Interviewer: The site on this DUF7674 domain-containing protein from Sphingobacteriaceae is mostly helical, with nonpolar and aromatic side chains set among charged ones. A binder has to cover the greasy surface without stranding charges away from water. Ours is a nanobody.

The target sequence: MNKINQDEIPDIISAEIPEIKREISELSRENLAGALQVVVSYIRDRITVHEIAKVIYSISLVGWIYNCGNERVKDLIENLFVRSFNGMRKLCSQYEWGLIEKRIPIKLLTVYTKQQY

The starting nanobody: QVQLQESGGGLVQAGDSLRLSCAASGRTSSIYEMGWFRQAPGKEREFVAGIEWSDGSTHYADFVKGRFTISRDNVKNTVYLQMNSLKPEDTAVYYCAAEVLFPRGRVPLPDNYWGQGTQVTVSS

Predicted starting complex, target first:
């Protein structure tokens, strides 16, 4: 039941995905949409080099942020991050997407499946 | 670390009811949420129902709201899906899923476990 403030999210992302720390630090702390887009770009890059474990880890992190975030955070994740899943999927082989999909946090997967209709 | 076993599937006629069960075993103390997904042949897996372990809140897909009810037994670490007024469109393999939190890095991260699925077939 740990809630987080929107302004904590860039530090959390930087700590858990250090490869994008510099890009995150260049954003204002209020720019959660920009931070999520950096994570989307990172995930897409990891897919192209077949680092699927890092993809799963990054999606899990956003799932935790979704669980702990307020309504604004949840709305941004749903409408930006989860909306990006189809673009990620297109970069994957069928096998790779199968591995990722099984590990998508349940609440994000729920949003994704609702968005397909 | 967590094993899920579904049961209760079968062949029924339109209008019938079925009750699916999913028993969790292994390291179940970290289960945060459990739920049901389904996949029909040639279709993508889709969410059916979920239940949060902390407060028992339930969530349903729009297509099953009103006909299906998810419930839990915390002592048995089991979730149930009561499916009423079944339609041929409900024919699918139903998968149980559990979301577990593990401490990794600086925050606890969710991870999923899936059962092997149970077939539900609804004839007209």
């Amino acid at each position: 039941m740990n809630k987080i403030n929107q302004d904590e999210i860039p530090d959390i992302i930087s700590a858990e995905i250090p490869e994008i720390k510099r890009e995150i630090s260049e954003l204002s702390r209020e720019n959660l949409a920009g931070a999520l887009q950096v994570v989307v770009s990172y995930i897409r890059d990891r897919i192209t080099v077949h680092e699927i474990a890092k993809v799963i880890y990054s999606i899990s992190l956003v799932g935790w942020i979704y669980n702990c975030g307020n309504e604004r955070v949840k709305d941004l994740i749903e409408n930006l991050f989860v909306r990006s899943f189809n673009g990620m999927r297109k970069l994957c082989s069928q096998y790779e997407w199968g591995l990722i999909e099984k590990r998508i946090p349940i609440k994000l997967l729920t949003v994704y499946t609702k968005q397909q209709y | 670390q967590v094993q899920l076993q579904e049961s209760g599937g079968g062949l029924v006629q339109a209008g019938d009811s079925l009750r699916l069960s999913c028993a969790a075993s292994g390291r179940t103390s970290s289960i945060y949420e459990m739920g049901w997904f389904r996949q029909a042949p040639g279709k993508e897996r889709e969410f059916v129902a979920g239940i949060e372990w902390s407060d028992g809140s339930t969530h349903y897909a729009d297509f099953v709201k009103g006909r299906f009810t998810i419930s839990r037994d915390n002592v048995k670490n089991t979730v149930y899906l009561q499916m009423n007024s079944l339609k041929p469109e409900d024919t699918a393999v139903y998968y149980c899923a559990a979301e577990v939190l593990f401490p990794r890095g600086r925050v606890p991260l969710p991870d999923n476990y899936w059962g092997q699925g149970t077939q539900v077939t609804v004839s007209s």

How is each mutant judged?

Designer: Against the template, meaning the best design so far. Both the interface structures and the changes in binding are computed by a model, and neither is measured.

Interviewer: What happens with F102E and P108Q, both in the binder's CDR3 loop?

Designer: The pair is predicted to be beneficial and enters the template. Neither Phe102 nor Glu102 has a steady partner on the target. Gln108 keeps the backbone hydrogen bond to target Trp64 but gives up proline's packing there. Elsewhere, binder Glu33 gains a salt bridge to target Lys107, and binder Arg104 no longer sits near the like charge of target Arg103, though some other contacts lapse. Better electrostatics may explain the gain, but neither substitution can be credited alone.

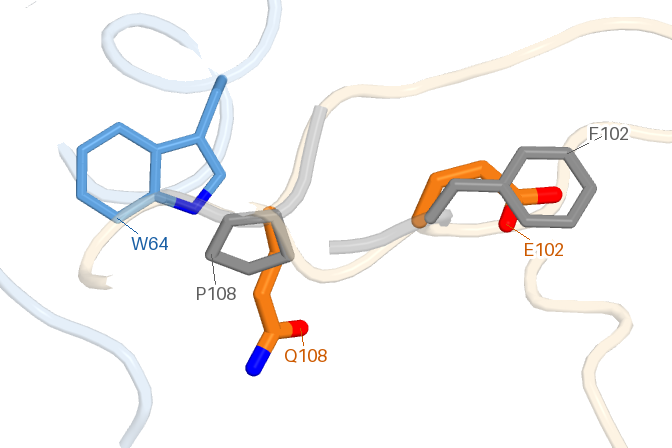
P108Q and F102E are shown with target Trp64, with old side chains in gray, new ones in orange and target residues in blue. Dashes in these pictures mark polar contacts in a single prediction; the text counts only contacts that most of the models share.

Interviewer: And N112V, further along CDR3?

Designer: It ranks better and is carried forward. Asn112 hydrogen-bonds to the backbone of target Ile104 and touches target Ile106. Valine gives up that bond and lies against both Pro105 and Ile106 of the target, while binder Glu99 regains contact with that proline. A small nonpolar side chain seems to suit this hydrophobic patch.

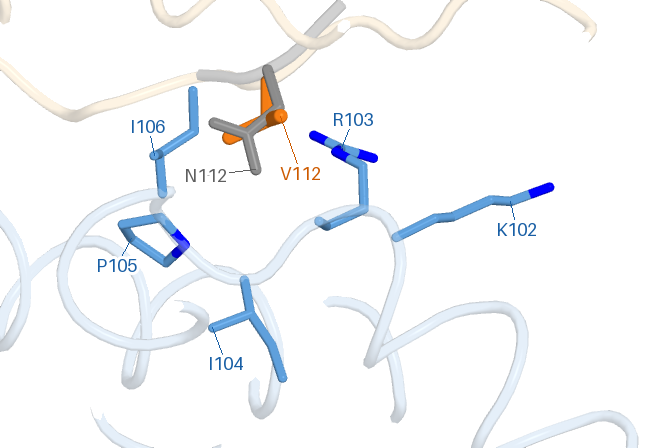
N112V is shown beside the target stretch from Lys102 to Ile106.

Interviewer: What about E52W in CDR2?

Designer: That is a predicted loss, so Glu52 stays. Its carboxylate forms a salt bridge with target Lys107, whereas tryptophan only rests against the lysine. Packing apparently does not make up for the missing charge pair.

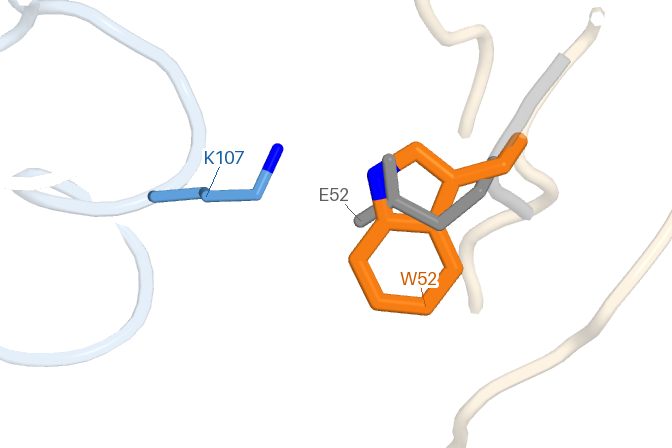
E52W is shown with target Lys107.

Interviewer: How do E99R and R104L fare together in CDR3?

Designer: They are predicted to be severely damaging. In the template, Glu99 lies against target Pro105 and Ile106 and hydrogen-bonds to the latter's backbone. Arg104 pairs with target Glu16 and both touches and hydrogen-bonds to target Tyr57. The mutant cannot be placed reliably, so its contacts are unknown and either substitution could be responsible.

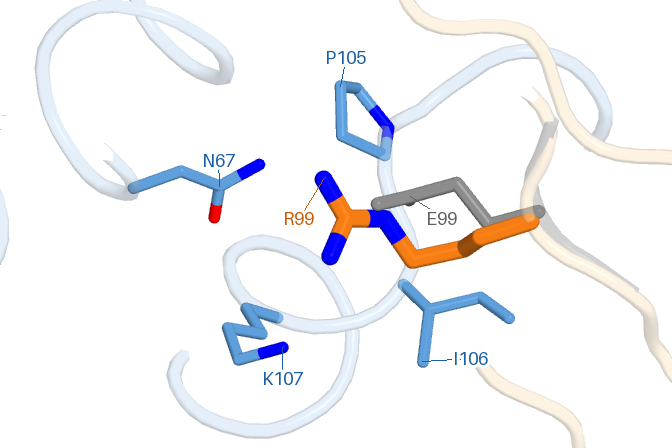
E99R is shown with target Asn67, Pro105, Ile106 and Lys107, the mutant overlaid on the template's pose.

Interviewer: What does P110Y do in the same loop?

Designer: It ranks far worse. Pro110 nestles against target Ser60, Trp64 and Pro105. Tyrosine keeps the backbone hydrogen bond to that serine, reaches target Gly63 and hydrogen-bonds to target Asn67, while contacts elsewhere fall away, including binder Ala97 against target Ile106. The local contacts do not explain so large a drop. Perhaps the loop depends on proline's compact, rigid ring.

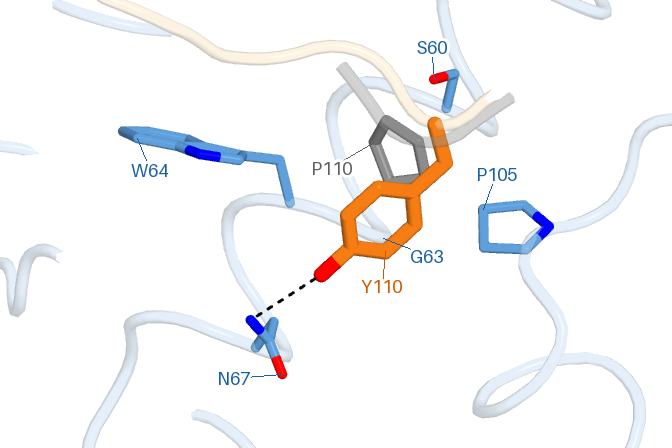
P110Y is shown among target Ser60, Gly63, Trp64, Asn67 and Pro105.

Interviewer: And R104H on its own?

Designer: It is predicted to be neutral, and the template keeps arginine. Histidine preserves the packing and hydrogen bond with target Tyr57 but loses the salt bridge to target Glu16. That suggests this salt bridge adds little.

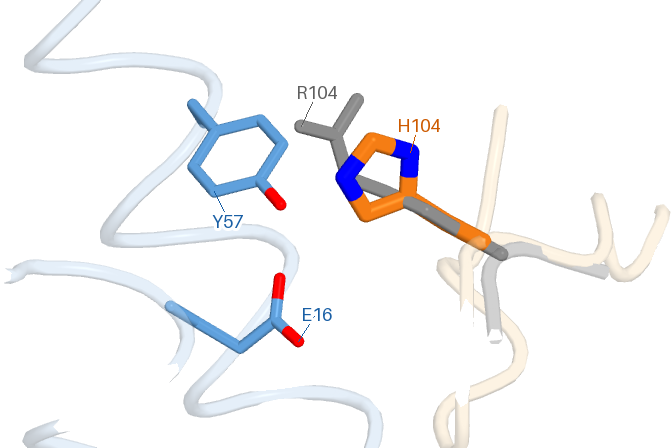
R104H is shown with target Glu16 and Tyr57.

Interviewer: What about E33I in CDR1 with L109I in CDR3?

Designer: This mutant is predicted to bind better and becomes the template. Ile33 trades a salt bridge with target Lys107 for packing against that lysine and target Ile106. The binder's Ile109 touches target Tyr57 and Leu61, as leucine does, while binder Pro110 loses its hydrogen bond to target Ser60. The added nonpolar contact at position 33 is a plausible cause, but the substitutions are not separated.

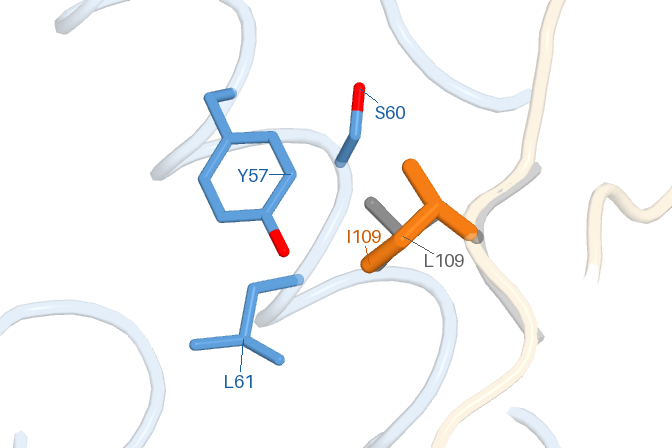
L109I is shown with target Tyr57, Ser60 and Leu61.

Interviewer: How does CDR3 respond to R104K with Q108H?

Designer: The ranking hardly moves, so neither is kept. Lys104 reproduces arginine's contacts with target Glu16 and Tyr57. Gln108 by now only grazes target Trp64, whereas His108 rests against it and bonds to it through the binder's backbone. That closer contact brings no evident advantage in this pair.

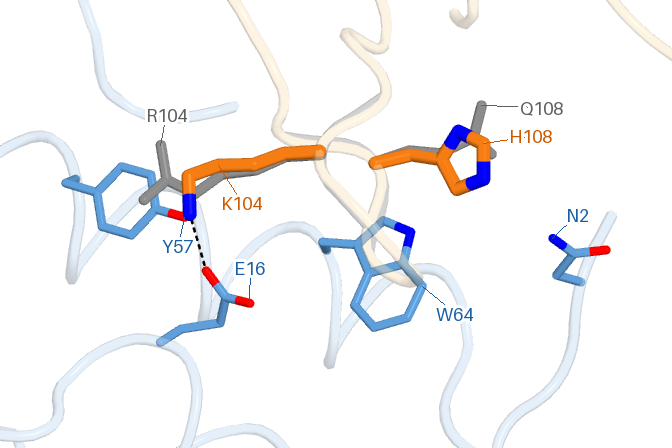
R104K and Q108H are shown with target Asn2, Glu16, Tyr57 and Trp64.

Interviewer: And I33P in CDR1 with E52I in CDR2?

Designer: A large predicted loss. Pro33 still touches target Ile106 but no longer reaches target Lys107, and Ile52 replaces the salt bridge to that lysine with simple packing. As with E52W, removing the lysine's charge partner probably costs something, and proline may also distort CDR1.

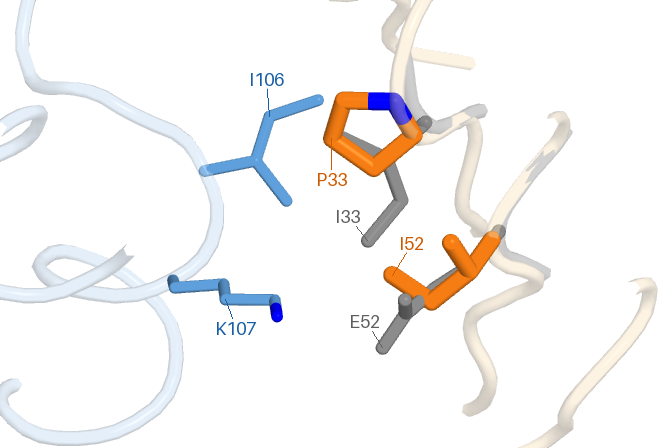
I33P and E52I are shown with target Ile106 and Lys107.

Interviewer: What about A97P at the base of CDR3?

Designer: It is predicted to be tolerated, without a gain, so Ala97 stays. Alanine and proline both sit against target Ile106, and either small nonpolar residue seems adequate there.

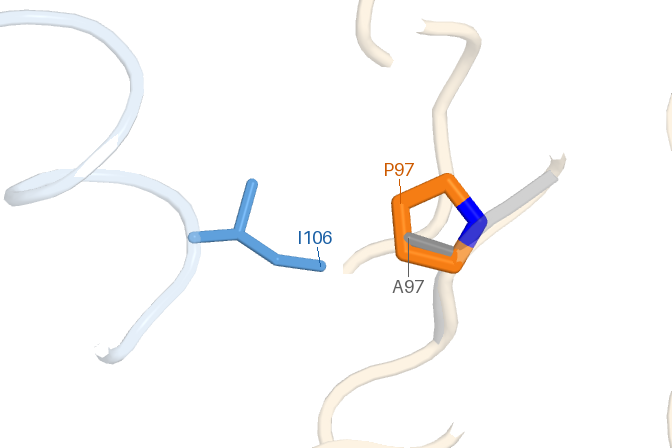
A97P is shown with target Ile106.

Interviewer: How do I33V in CDR1 and V107N in CDR3 compare with the template?

Designer: They are predicted to be strongly deleterious. The shorter Val33 keeps target Ile106 but loses target Lys107. Val107 lies against target Glu16 and Trp64, while asparagine keeps the tryptophan contact and hydrogen-bonds to the glutamate. Binder Arg106 also leaves target Ile12. Despite new contacts elsewhere, reduced nonpolar coverage at either substituted position could account for the result.

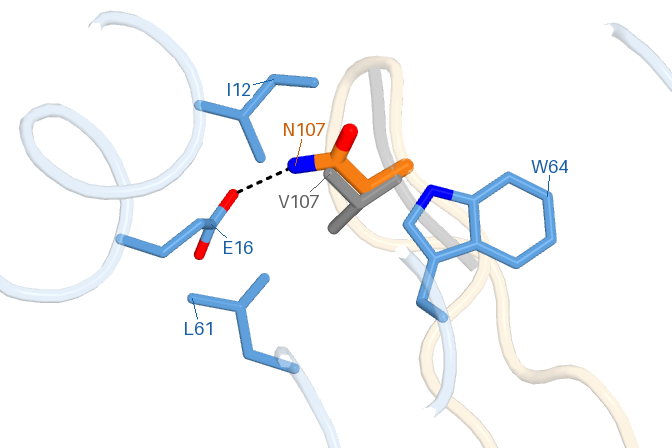
V107N is shown with target Ile12, Glu16, Leu61 and Trp64.

Interviewer: And V107L alone?

Designer: It ranks about level, and valine is retained. Leucine covers the same target residues, Glu16 and Trp64, so there seems to be room for a larger aliphatic group. Binder Arg106 loses target Ile12 here too, which makes that contact an unlikely explanation for the previous drop.

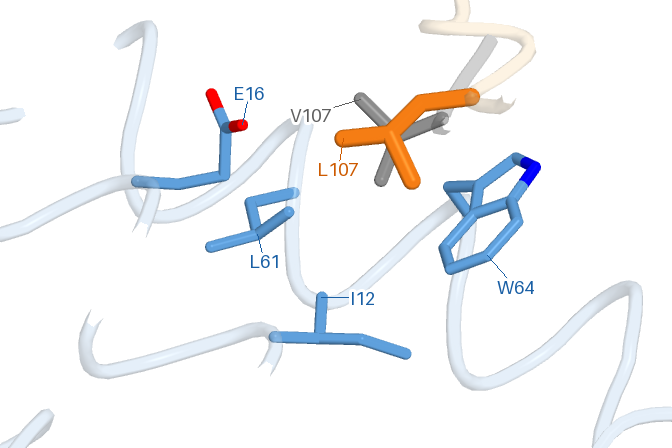
V107L is shown with target Ile12, Glu16, Leu61 and Trp64.

Interviewer: What happens with P110D and D111Y, neighbours in CDR3?

Designer: The mutant is predicted to bind far worse, and it has no trustworthy modelled pose. The template has Pro110 against target Ser60, Trp64 and Pro105, and Asp111 in a salt bridge with target Arg103. Putting a charge in that largely nonpolar spot could hurt, as could removing the arginine's partner.

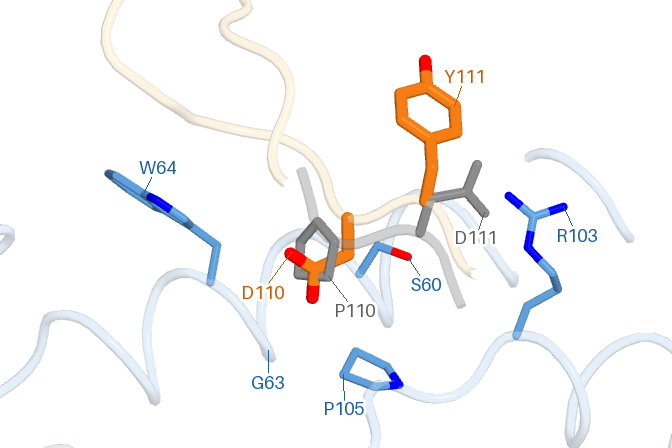
P110D and D111Y are shown with target Ser60, Gly63, Trp64, Arg103 and Pro105.

Interviewer: What about R104Y combined with V107N?

Designer: That ranks far worse too. Tyr104 touches target Tyr57 but lacks arginine's hydrogen bond to it and the salt bridge to target Glu16. Asn107 bonds to that glutamate but loses valine's packing, including on target Trp64. Since His104 manages without the salt bridge, suspicion falls on the lost hydrogen bond or on the polar residue at 107.

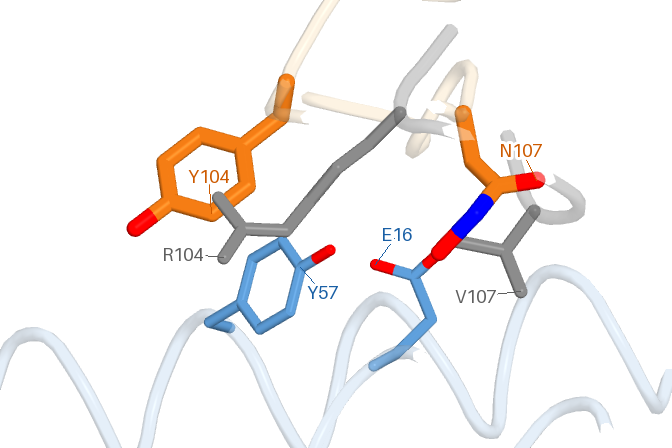
R104Y and V107N are shown with target Glu16 and Tyr57, the template overlaid on the mutant's pose.

Interviewer: And E99R with D111E, both in CDR3?

Designer: The predicted loss is large, and no dependable pose emerges. At stake are Glu99's hydrogen bond to the backbone of target Ile106 and Asp111's salt bridge to target Arg103. D111E preserves charge, whereas E99R reverses it near target Lys107. Both mutants carrying Arg99 fare badly, making it the likelier cause, although it never appears alone.

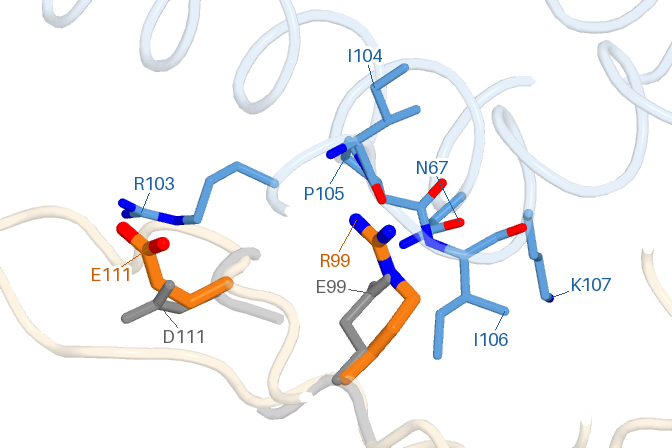
E99R and D111E are shown with target Asn67 and Arg103 through Lys107, the mutant overlaid on the template's pose.

Interviewer: How do V107A and I109V fare in that loop?

Designer: Together they are predicted to be very damaging. Ala107 keeps target Trp64 but loses target Glu16. Val109 keeps target Tyr57 but touches target Ser60 in place of Leu61. Binder Arg104 also loses its hydrogen bond to that tyrosine. Shortening both side chains probably leaves the loop fitting loosely against the helices.

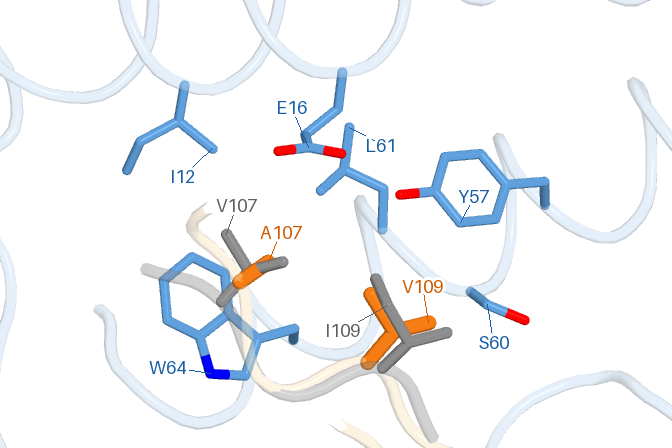
V107A and I109V are shown with target Ile12, Glu16, Tyr57, Ser60, Leu61 and Trp64.

Interviewer: What about Y32L in CDR1 with I109F in CDR3?

Designer: This mutant ranks far below the template. Tyr32 rests on target Asn67, whereas Leu32 touches target Met1. Phe109 keeps target Tyr57 and Leu61 and adds Ser60. However, binder Arg104 loses its hydrogen bond to that tyrosine, and binder Ala97 and Trp114 come away from target Ile106 and Leu109, respectively. The bulky ring may shift the loop, though Y32L could contribute as well.

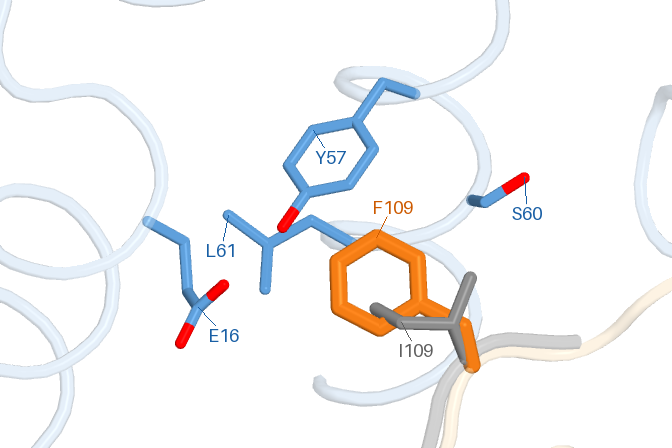
I109F is shown with target Glu16, Tyr57, Ser60 and Leu61.

Interviewer: Which design ranks best overall?

Designer: The template carrying E33I, F102E, P108Q, L109I and N112V. It is predicted to bind far better than the starting nanobody, and its interface is modelled with confidence.

Its sequence: QVQLQESGGGLVQAGDSLRLSCAASGRTSSIYIMGWFRQAPGKEREFVAGIEWSDGSTHYADFVKGRFTISRDNVKNTVYLQMNSLKPEDTAVYYCAAEVLEPRGRVQIPDVYWGQGTQVTVSS

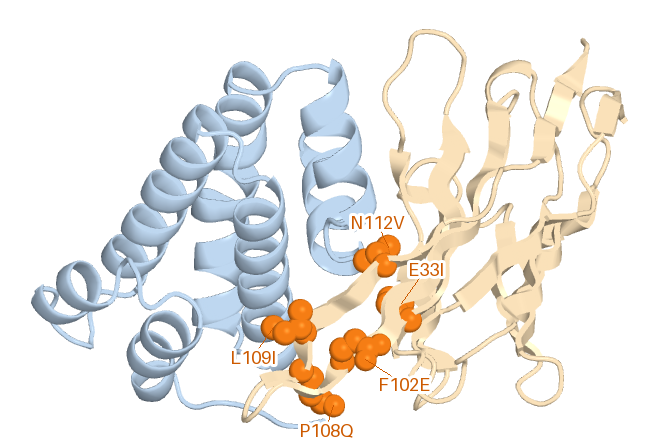
The whole final complex is shown with the target in pale blue, the binder in pale orange and the side chains that differ from the start as orange spheres.

Interviewer: What does this target want from a binder?

Designer: The predictions favor well-fitted nonpolar side chains flanked by particular polar partners. Against the target helix bearing Tyr57, Leu61 and Trp64, that means valine or leucine at binder position 107, isoleucine or possibly leucine at 109, and proline at 110. Binder position 104 accepts arginine, histidine or lysine, which all hydrogen-bond to target Tyr57.

Around target Ile106, the favored binder has Ile33, a small residue at 97 and framework Phe37, with valine preferred over asparagine nearby at 112. Its acidic residues also appear worth keeping: Glu52 for target Lys107, Glu99 for the backbone of target Ile106, and Asp111 for target Arg103. Framework Glu44, Phe47 and Trp114 make contacts too, but no mutant tests the framework.

The predictions argue most directly against tryptophan at binder position 52 and tyrosine at 110. With less certainty, because the evidence comes from paired substitutions, they also disfavor arginine at 99, proline or valine at 33, a polar or very small residue at 107, and a shorter or aromatic one at 109.